User: The target is spermidine acetyltransferase: MIRLEAITKDNFQECIYLDIEEDQKKFVAANIYSIAGAYVALTNKDFIPMIYAIYYKDIMVGFIAMSYELENGAYYYDVYRFMIDKRYQNKGYGKEALQKALEIIRTYPHGKASVVKVIYTKDNLKAKKIYESIGFKDTGSVNSDGEIIAQLHL

The starting binder is a nanobody, numbered sequentially along its chain: QVQLVESGGGLVQAGGSLRLSCAASRRFYSAPIMAWFRQAPGKEREFVAKINIGDDSTTYGDSVKGRFTISRDKGKNTVYLQMDSLKPEDTAVYYCAALYHEYEGSRYYLELYWGQGTQVTVSS

Folding the sequences together gives this model.
Amino acid sequence: MIRLEAITKDNFQECIYLDIEEDQKKFVAANIYSIAGAYVALTNKDFIPMIYAIYYKDIMVGFIAMSYELENGAYYYDVYRFMIDKRYQNKGYGKEALQKALEIIRTYPHGKASVVKVIYTKDNLKAKKIYESIGFKDTGSVNSDGEIIAQLHL
Amino acid sequence: QVQLVESGGGLVQAGGSLRLSCAASRRFYSAPIMAWFRQAPGKEREFVAKINIGDDSTTYGDSVKGRFTISRDKGKNTVYLQMDSLKPEDTAVYYCAALYHEYEGSRYYLELYWGQGTQVTVSS
Repeated sequence: MIRLEAITKDNFQECIYLDIEEDQKKFVAANIYSIAGAYVALTNKDFIPMIYAIYYKDIMVGFIAMSYELENGAYYYDVYRFMIDKRYQNKGYGKEALQKALEIIRTYPHGKASVVKVIYTKDNLKAKKIYESIGFKDTGSVNSDGEIIAQLHL
Repeated sequence: QVQLVESGGGLVQAGGSLRLSCAASRRFYSAPIMAWFRQAPGKEREFVAKINIGDDSTTYGDSVKGRFTISRDKGKNTVYLQMDSLKPEDTAVYYCAALYHEYEGSRYYLELYWGQGTQVTVSS
């Protein structure tokens, strides 16, 4: 059973070091950027962050960062970071976690929106397959970092 | 952990009114989001309405806005869906859903609970 759990003082170090080798722990990990960005979003009222560690039973297997945003007069939900630690990949945890996130989003916890957006790099065929299997469609657009933007209608 | 029990469904003539209730087995300490969804035969489950228990803010689906009102009883763990000006296209099984913050020791997580549903049939 997949759970989306809060980031706390007891689990945040494990979360920021997911996919990080021991000899690389002195470098800033990608998950910490998303966690810090969520704090900044709250203090600046930029977007409403929805940040969780992904658990299978008692094991942290991944991380998901989502938002509720307004852009060009339209509100949407966004998944701006989503990862499963390589030790736990290919077990269905990513798909189950994203399905659970979508069920939560369909309750419109921060407000109504027409779409959920996700991003992935062109060479990430695993993420592409998971998103397509859930019903996401490529928009034909990319973000400023060149990542493919896909969306699912709510 | 949390049981949701819907009631108040039934058969009603077009233009009529019906009030659904959803009783939760646990108090609203975590200020959950309570929501109504519906599913007509052969269609996908559709969002109807939600209420944020913490501040009583509400959101409605486009097809029901202006006709349906979600509310709650502060003395009970109960939310209501008042359905007015009912149309045949409102015929569906109506489900209550609740999004809670759950705790296990020092860990806490989101859990979405569903009721079993109550049938609403609107005849022309």

Advisor: All structures and effects here are computed predictions, with nothing measured in a lab.

User: The first mutant changes the binder's CDR3: S to T at position 106 and L to G at 110. S106 hydrogen-bonds to target D10. L110 pairs its backbone with target L4 and rests against Y52 and I104. What happens?

Advisor: The pair is predicted to destabilize the complex greatly relative to the reference, the best design so far, and no reliable pose emerges. Glycine probably forfeits leucine's hydrophobic packing, though either change could be responsible.

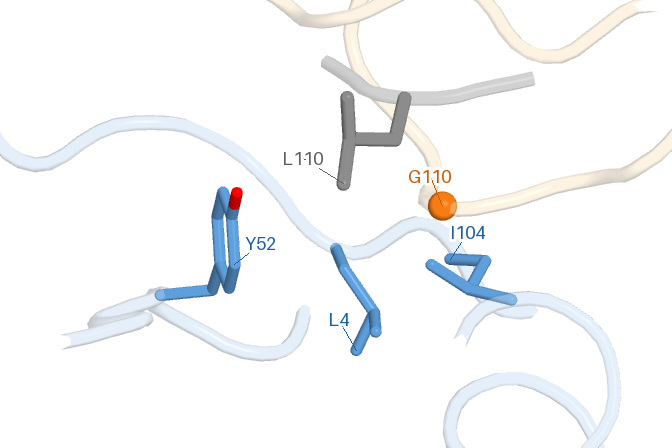
L to G at 110 on the reference pose near target L4, Y52 and I104, with the old side chain gray, the new orange and target residues blue. Throughout, dashed lines are the polar contacts of just the one model drawn; some don't hold up in repeat predictions, and the text doesn't count them.

User: What about R to G at CDR3 position 107? The arginine forms salt bridges with target E5 and D58, touches Y55, hydrogen-bonds to K57's backbone and lies near the like-charged R3.

Advisor: This is predicted to destabilize the complex severely, leaving the pose uncertain. Losing that polar network likely outweighs any relief from repulsion.

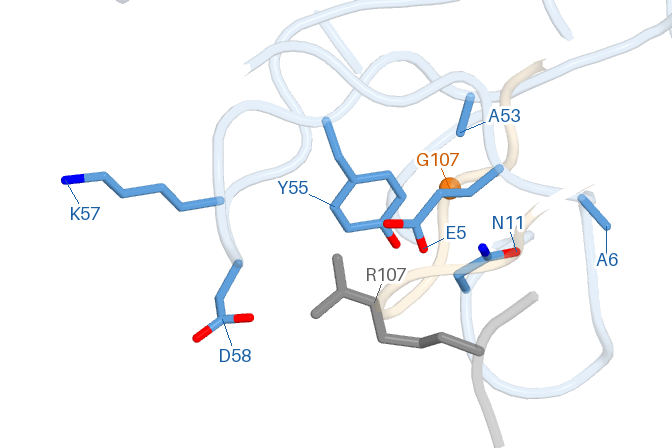
R to G at 107 on the reference pose, near target E5, Y55, K57 and D58.

User: And L to R at CDR3 position 99, which packs against target I104?

Advisor: A large destabilization is predicted, with no dependable placement. A charged group probably suits this hydrophobic contact poorly.

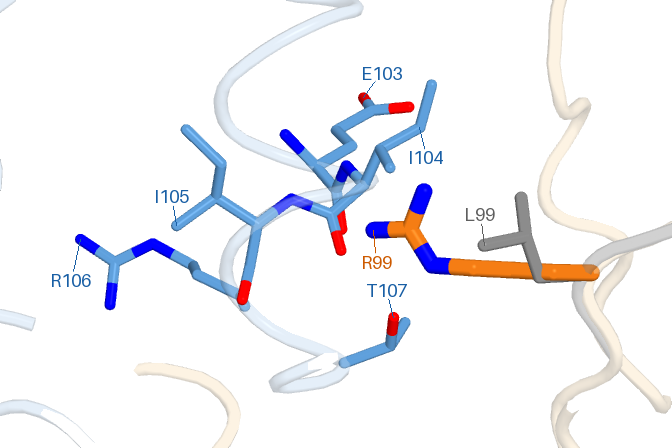
L to R at 99 on the reference pose, near target E103, I104 and T107.

User: Next come S to D at 106, the partner of target D10, and L to N at CDR3 position 112, which lies against target E103 and T107.

Advisor: Together they are predicted to destabilize the complex sharply, and the pose is unresolved. Aspartate might repel D10, and asparagine might pack less well against the helix, but their effects cannot be separated.

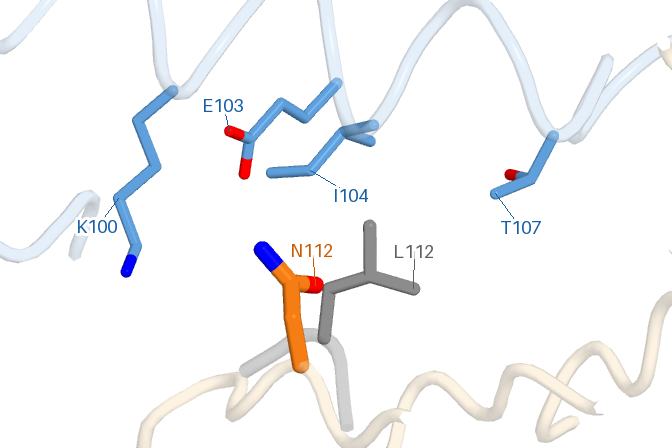
L to N at 112 on the reference pose, near target E103, I104 and T107.

User: What about T to S at CDR2 position 59, which touches target K112, with L to E at 110, beside target Y52 and I104?

Advisor: The complex is predicted to be far less stable, without a trustworthy pose. Putting a charge against hydrophobic residues is a plausible cause, although the serine may contribute.

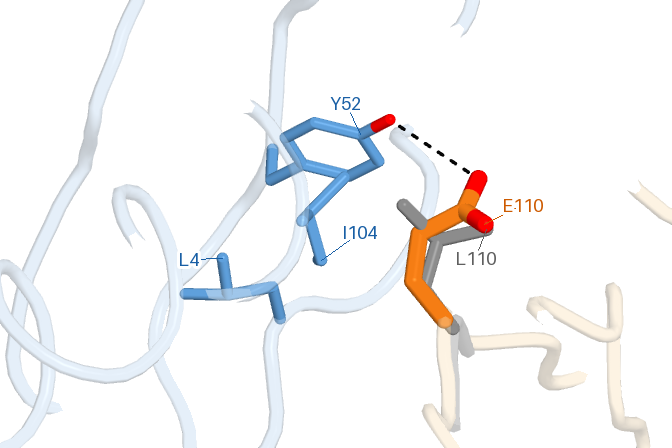
L to E at 110, with target L4, Y52 and I104.

User: Binder Y109, in CDR3, hydrogen-bonds to target R3 and lies against R3 and E5. How does Y to Q at position 109 fare?

Advisor: It is predicted to destabilize the complex heavily, with no clear binding arrangement. Glutamine can hydrogen-bond but lacks the broad ring that probably supports the packing.

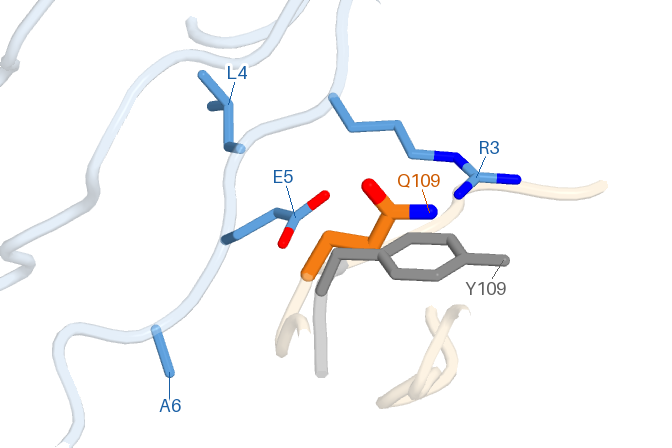
Y to Q at 109 on the reference pose, near target R3 and E5.

User: And R to M at 107, the arginine bridging target E5 and D58?

Advisor: The prediction is a much less stable complex and an uncertain pose. Methionine offers length without charge, so this and the glycine mutant suggest that arginine's charged tip matters.

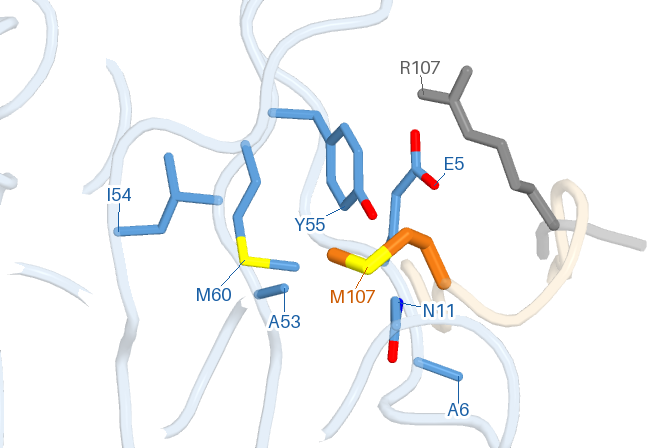
R to M at 107 on the reference pose, near target E5 and Y55.

User: What about Y to N at 109, against target R3 and E5?

Advisor: This too is predicted to destabilize the complex greatly, yielding no reliable pose. As with glutamine, an amide seems unable to replace the ring.

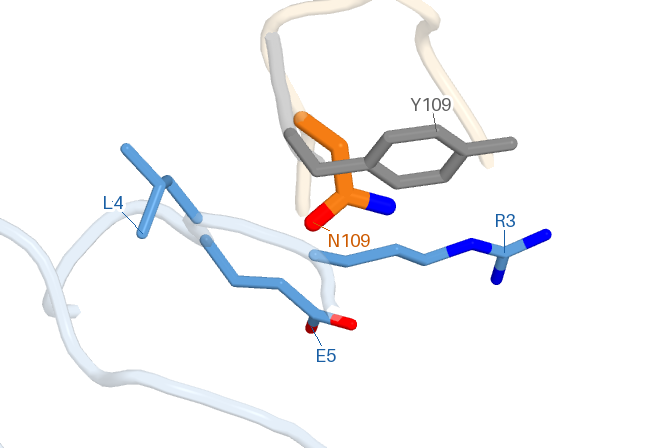
Y to N at 109 on the reference pose, near target R3, L4 and E5.

User: Binder Y108, in CDR3, shares a backbone hydrogen bond with target A6 and touches A6 and T8. What does Y to R at position 108 do?

Advisor: It is predicted to stabilize the complex, and this mutant becomes the reference. Arginine keeps the backbone bond and the packing on A6 but loses T8. These contacts do not explain the gain.

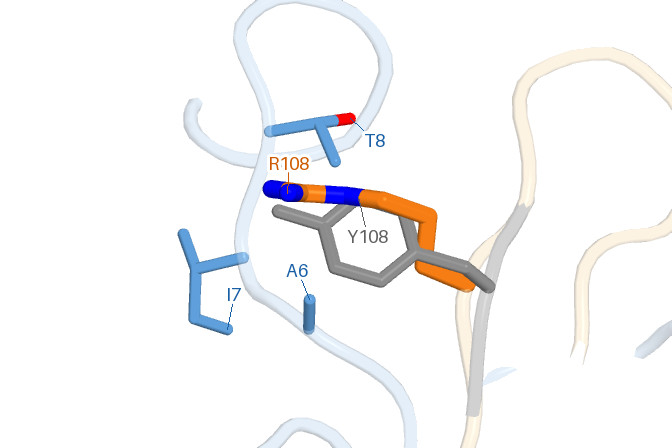
Y to R at 108, with target A6, I7 and T8.

User: And L to Q at 110, where leucine meets target L4, Y52 and I104?

Advisor: A large destabilization is predicted. Glutamine retains those contacts, and binder R107 adds packing against target E5. The likely cost is a polar group in a hydrophobic site, consistent with the glycine and glutamate mutants.

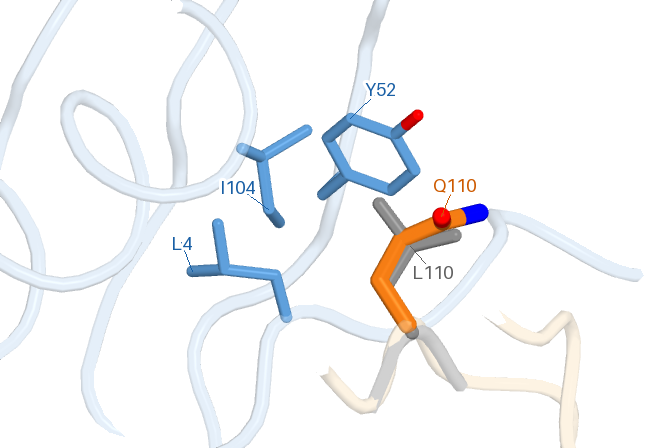
L to Q at 110, with target L4, Y52 and I104.

User: What about E to D at CDR3 position 111? Its starting salt bridge with target K100 is only a glancing contact in the reference.

Advisor: The change is predicted to destabilize the complex. Aspartate also just grazes K100, so the contacts offer no clear reason, though its shorter reach might matter.

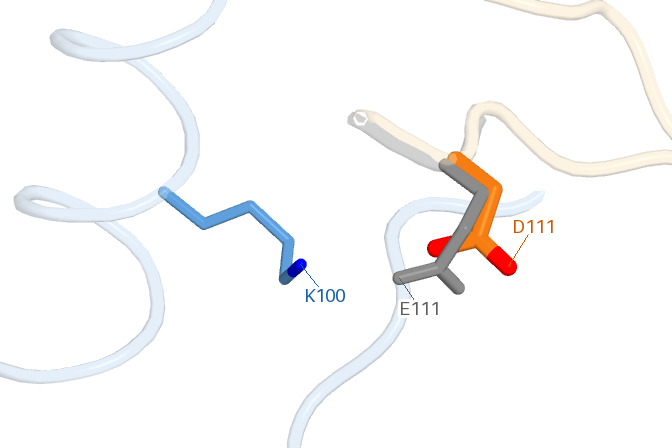
E to D at 111, with target K100.

User: Binder K50, in CDR2, hydrogen-bonds to the backbone of target Y108 and P109. What follows from K to N at position 50?

Advisor: The complex is predicted to be more stable, making this the reference. Asparagine bonds to the backbone of target T107 and Y108 instead. A compact, neutral amide may fit this end of the helix better.

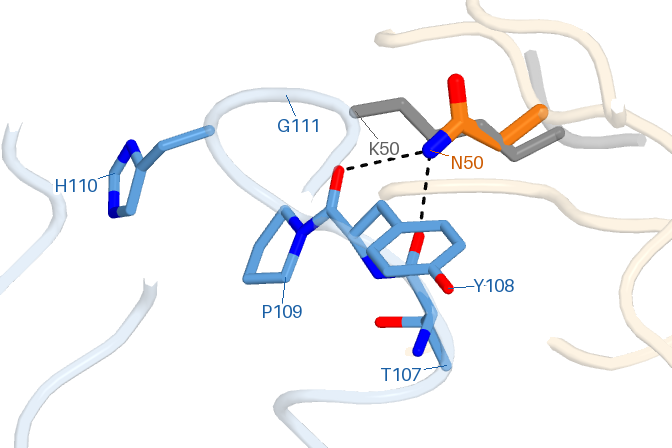
K to N at 50, with target T107, Y108 and P109.

User: In CDR1, what about S to G at position 30 with P to Q at 32? Neither original residue contacts the target consistently.

Advisor: The pair is predicted to stabilize the complex and is carried into the reference. G30 makes no lasting contact, while Q32 brushes target P109 and H110. Greater loop flexibility might help, but neither change can be credited alone.

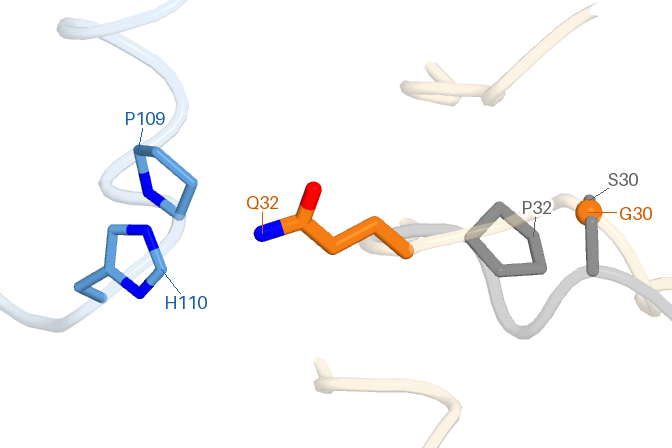
S to G at 30 and P to Q at 32, with target P109 and H110.

User: And I to V at CDR1 position 33, which rests on target P109, with R to A at 108, which contacts target A6?

Advisor: Predicted stability is essentially unchanged, so the reference stays. Valine still packs on P109, and alanine keeps the backbone bond to A6 while losing the packing. That suggests position 108 works largely through its backbone, although the two changes could offset each other.

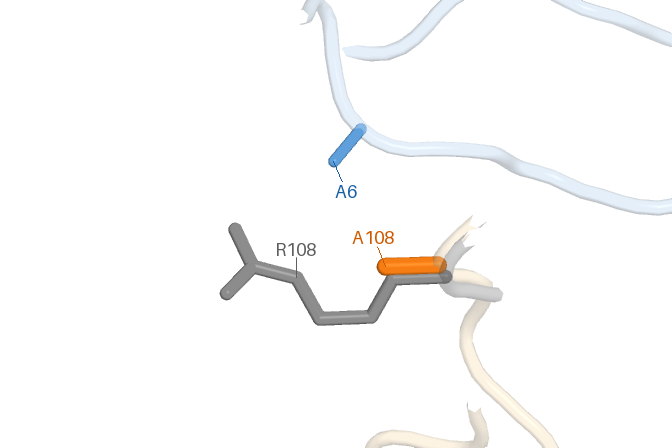
R to A at 108, with target A6.

User: What about L to F at 99, against target I104?

Advisor: Phenylalanine is predicted to destabilize the complex. It touches target I104 and P109, while binder Q32 gains a hydrogen bond to P109's backbone and binder L110 packs on target L4. The added contacts do not explain the loss; perhaps leucine fits better than either larger replacement.

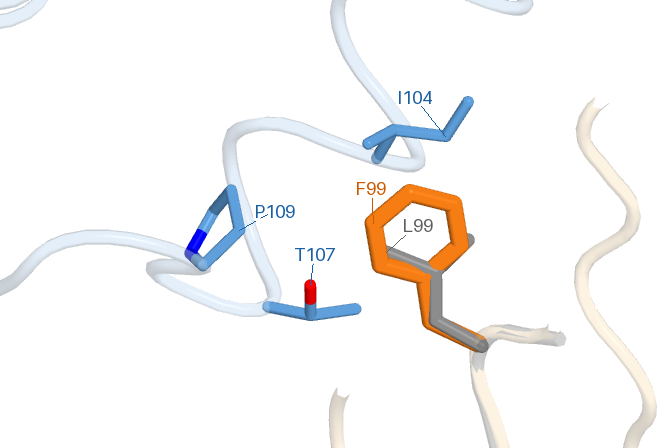
L to F at 99, with target I104, T107 and P109.

User: Which design is best overall?

Advisor: The one carrying S to G at 30, P to Q at 32, K to N at 50 and Y to R at 108. Its predicted complex is far more stable than the starting one, with a confidently modelled interface.

Its sequence is: QVQLVESGGGLVQAGGSLRLSCAASRRFYGAQIMAWFRQAPGKEREFVANINIGDDSTTYGDSVKGRFTISRDKGKNTVYLQMDSLKPEDTAVYYCAALYHEYEGSRRYLELYWGQGTQVTVSS

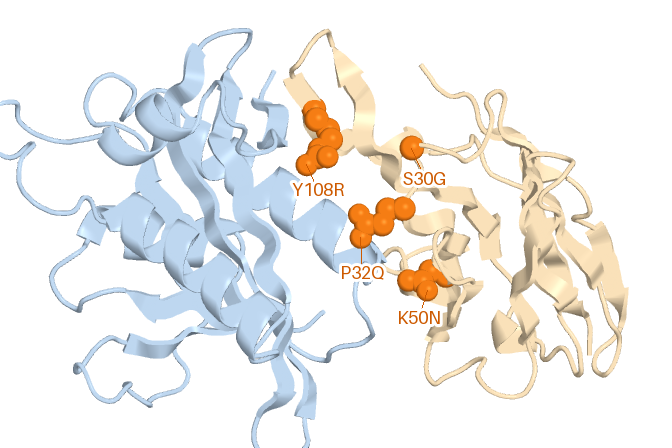
The whole final complex, with the target pale blue, the binder pale orange and side chains that differ from the start as orange spheres.

User: What does this target want from a binder?

Advisor: The predictions favor a CDR3 that pairs its backbone with target L4 and A6, through binder positions 110 and 108. They favor arginine at binder 107 for target E5 and D58, tyrosine at 109 against target R3 and E5, and leucines at 99 and 110 around target I104. Asparagine at binder 50 suits the target's backbone, glutamate beats aspartate at 111, and 108 accommodates quite different side chains.

Binder F37, F47 and L112 add packing, while D62 and E104 form salt bridges with target K112 and R3, respectively, though none is tested alone. The predictions argue against removing the charge at binder 107 or the ring at 109, enlarging 99, or placing polar groups at 110.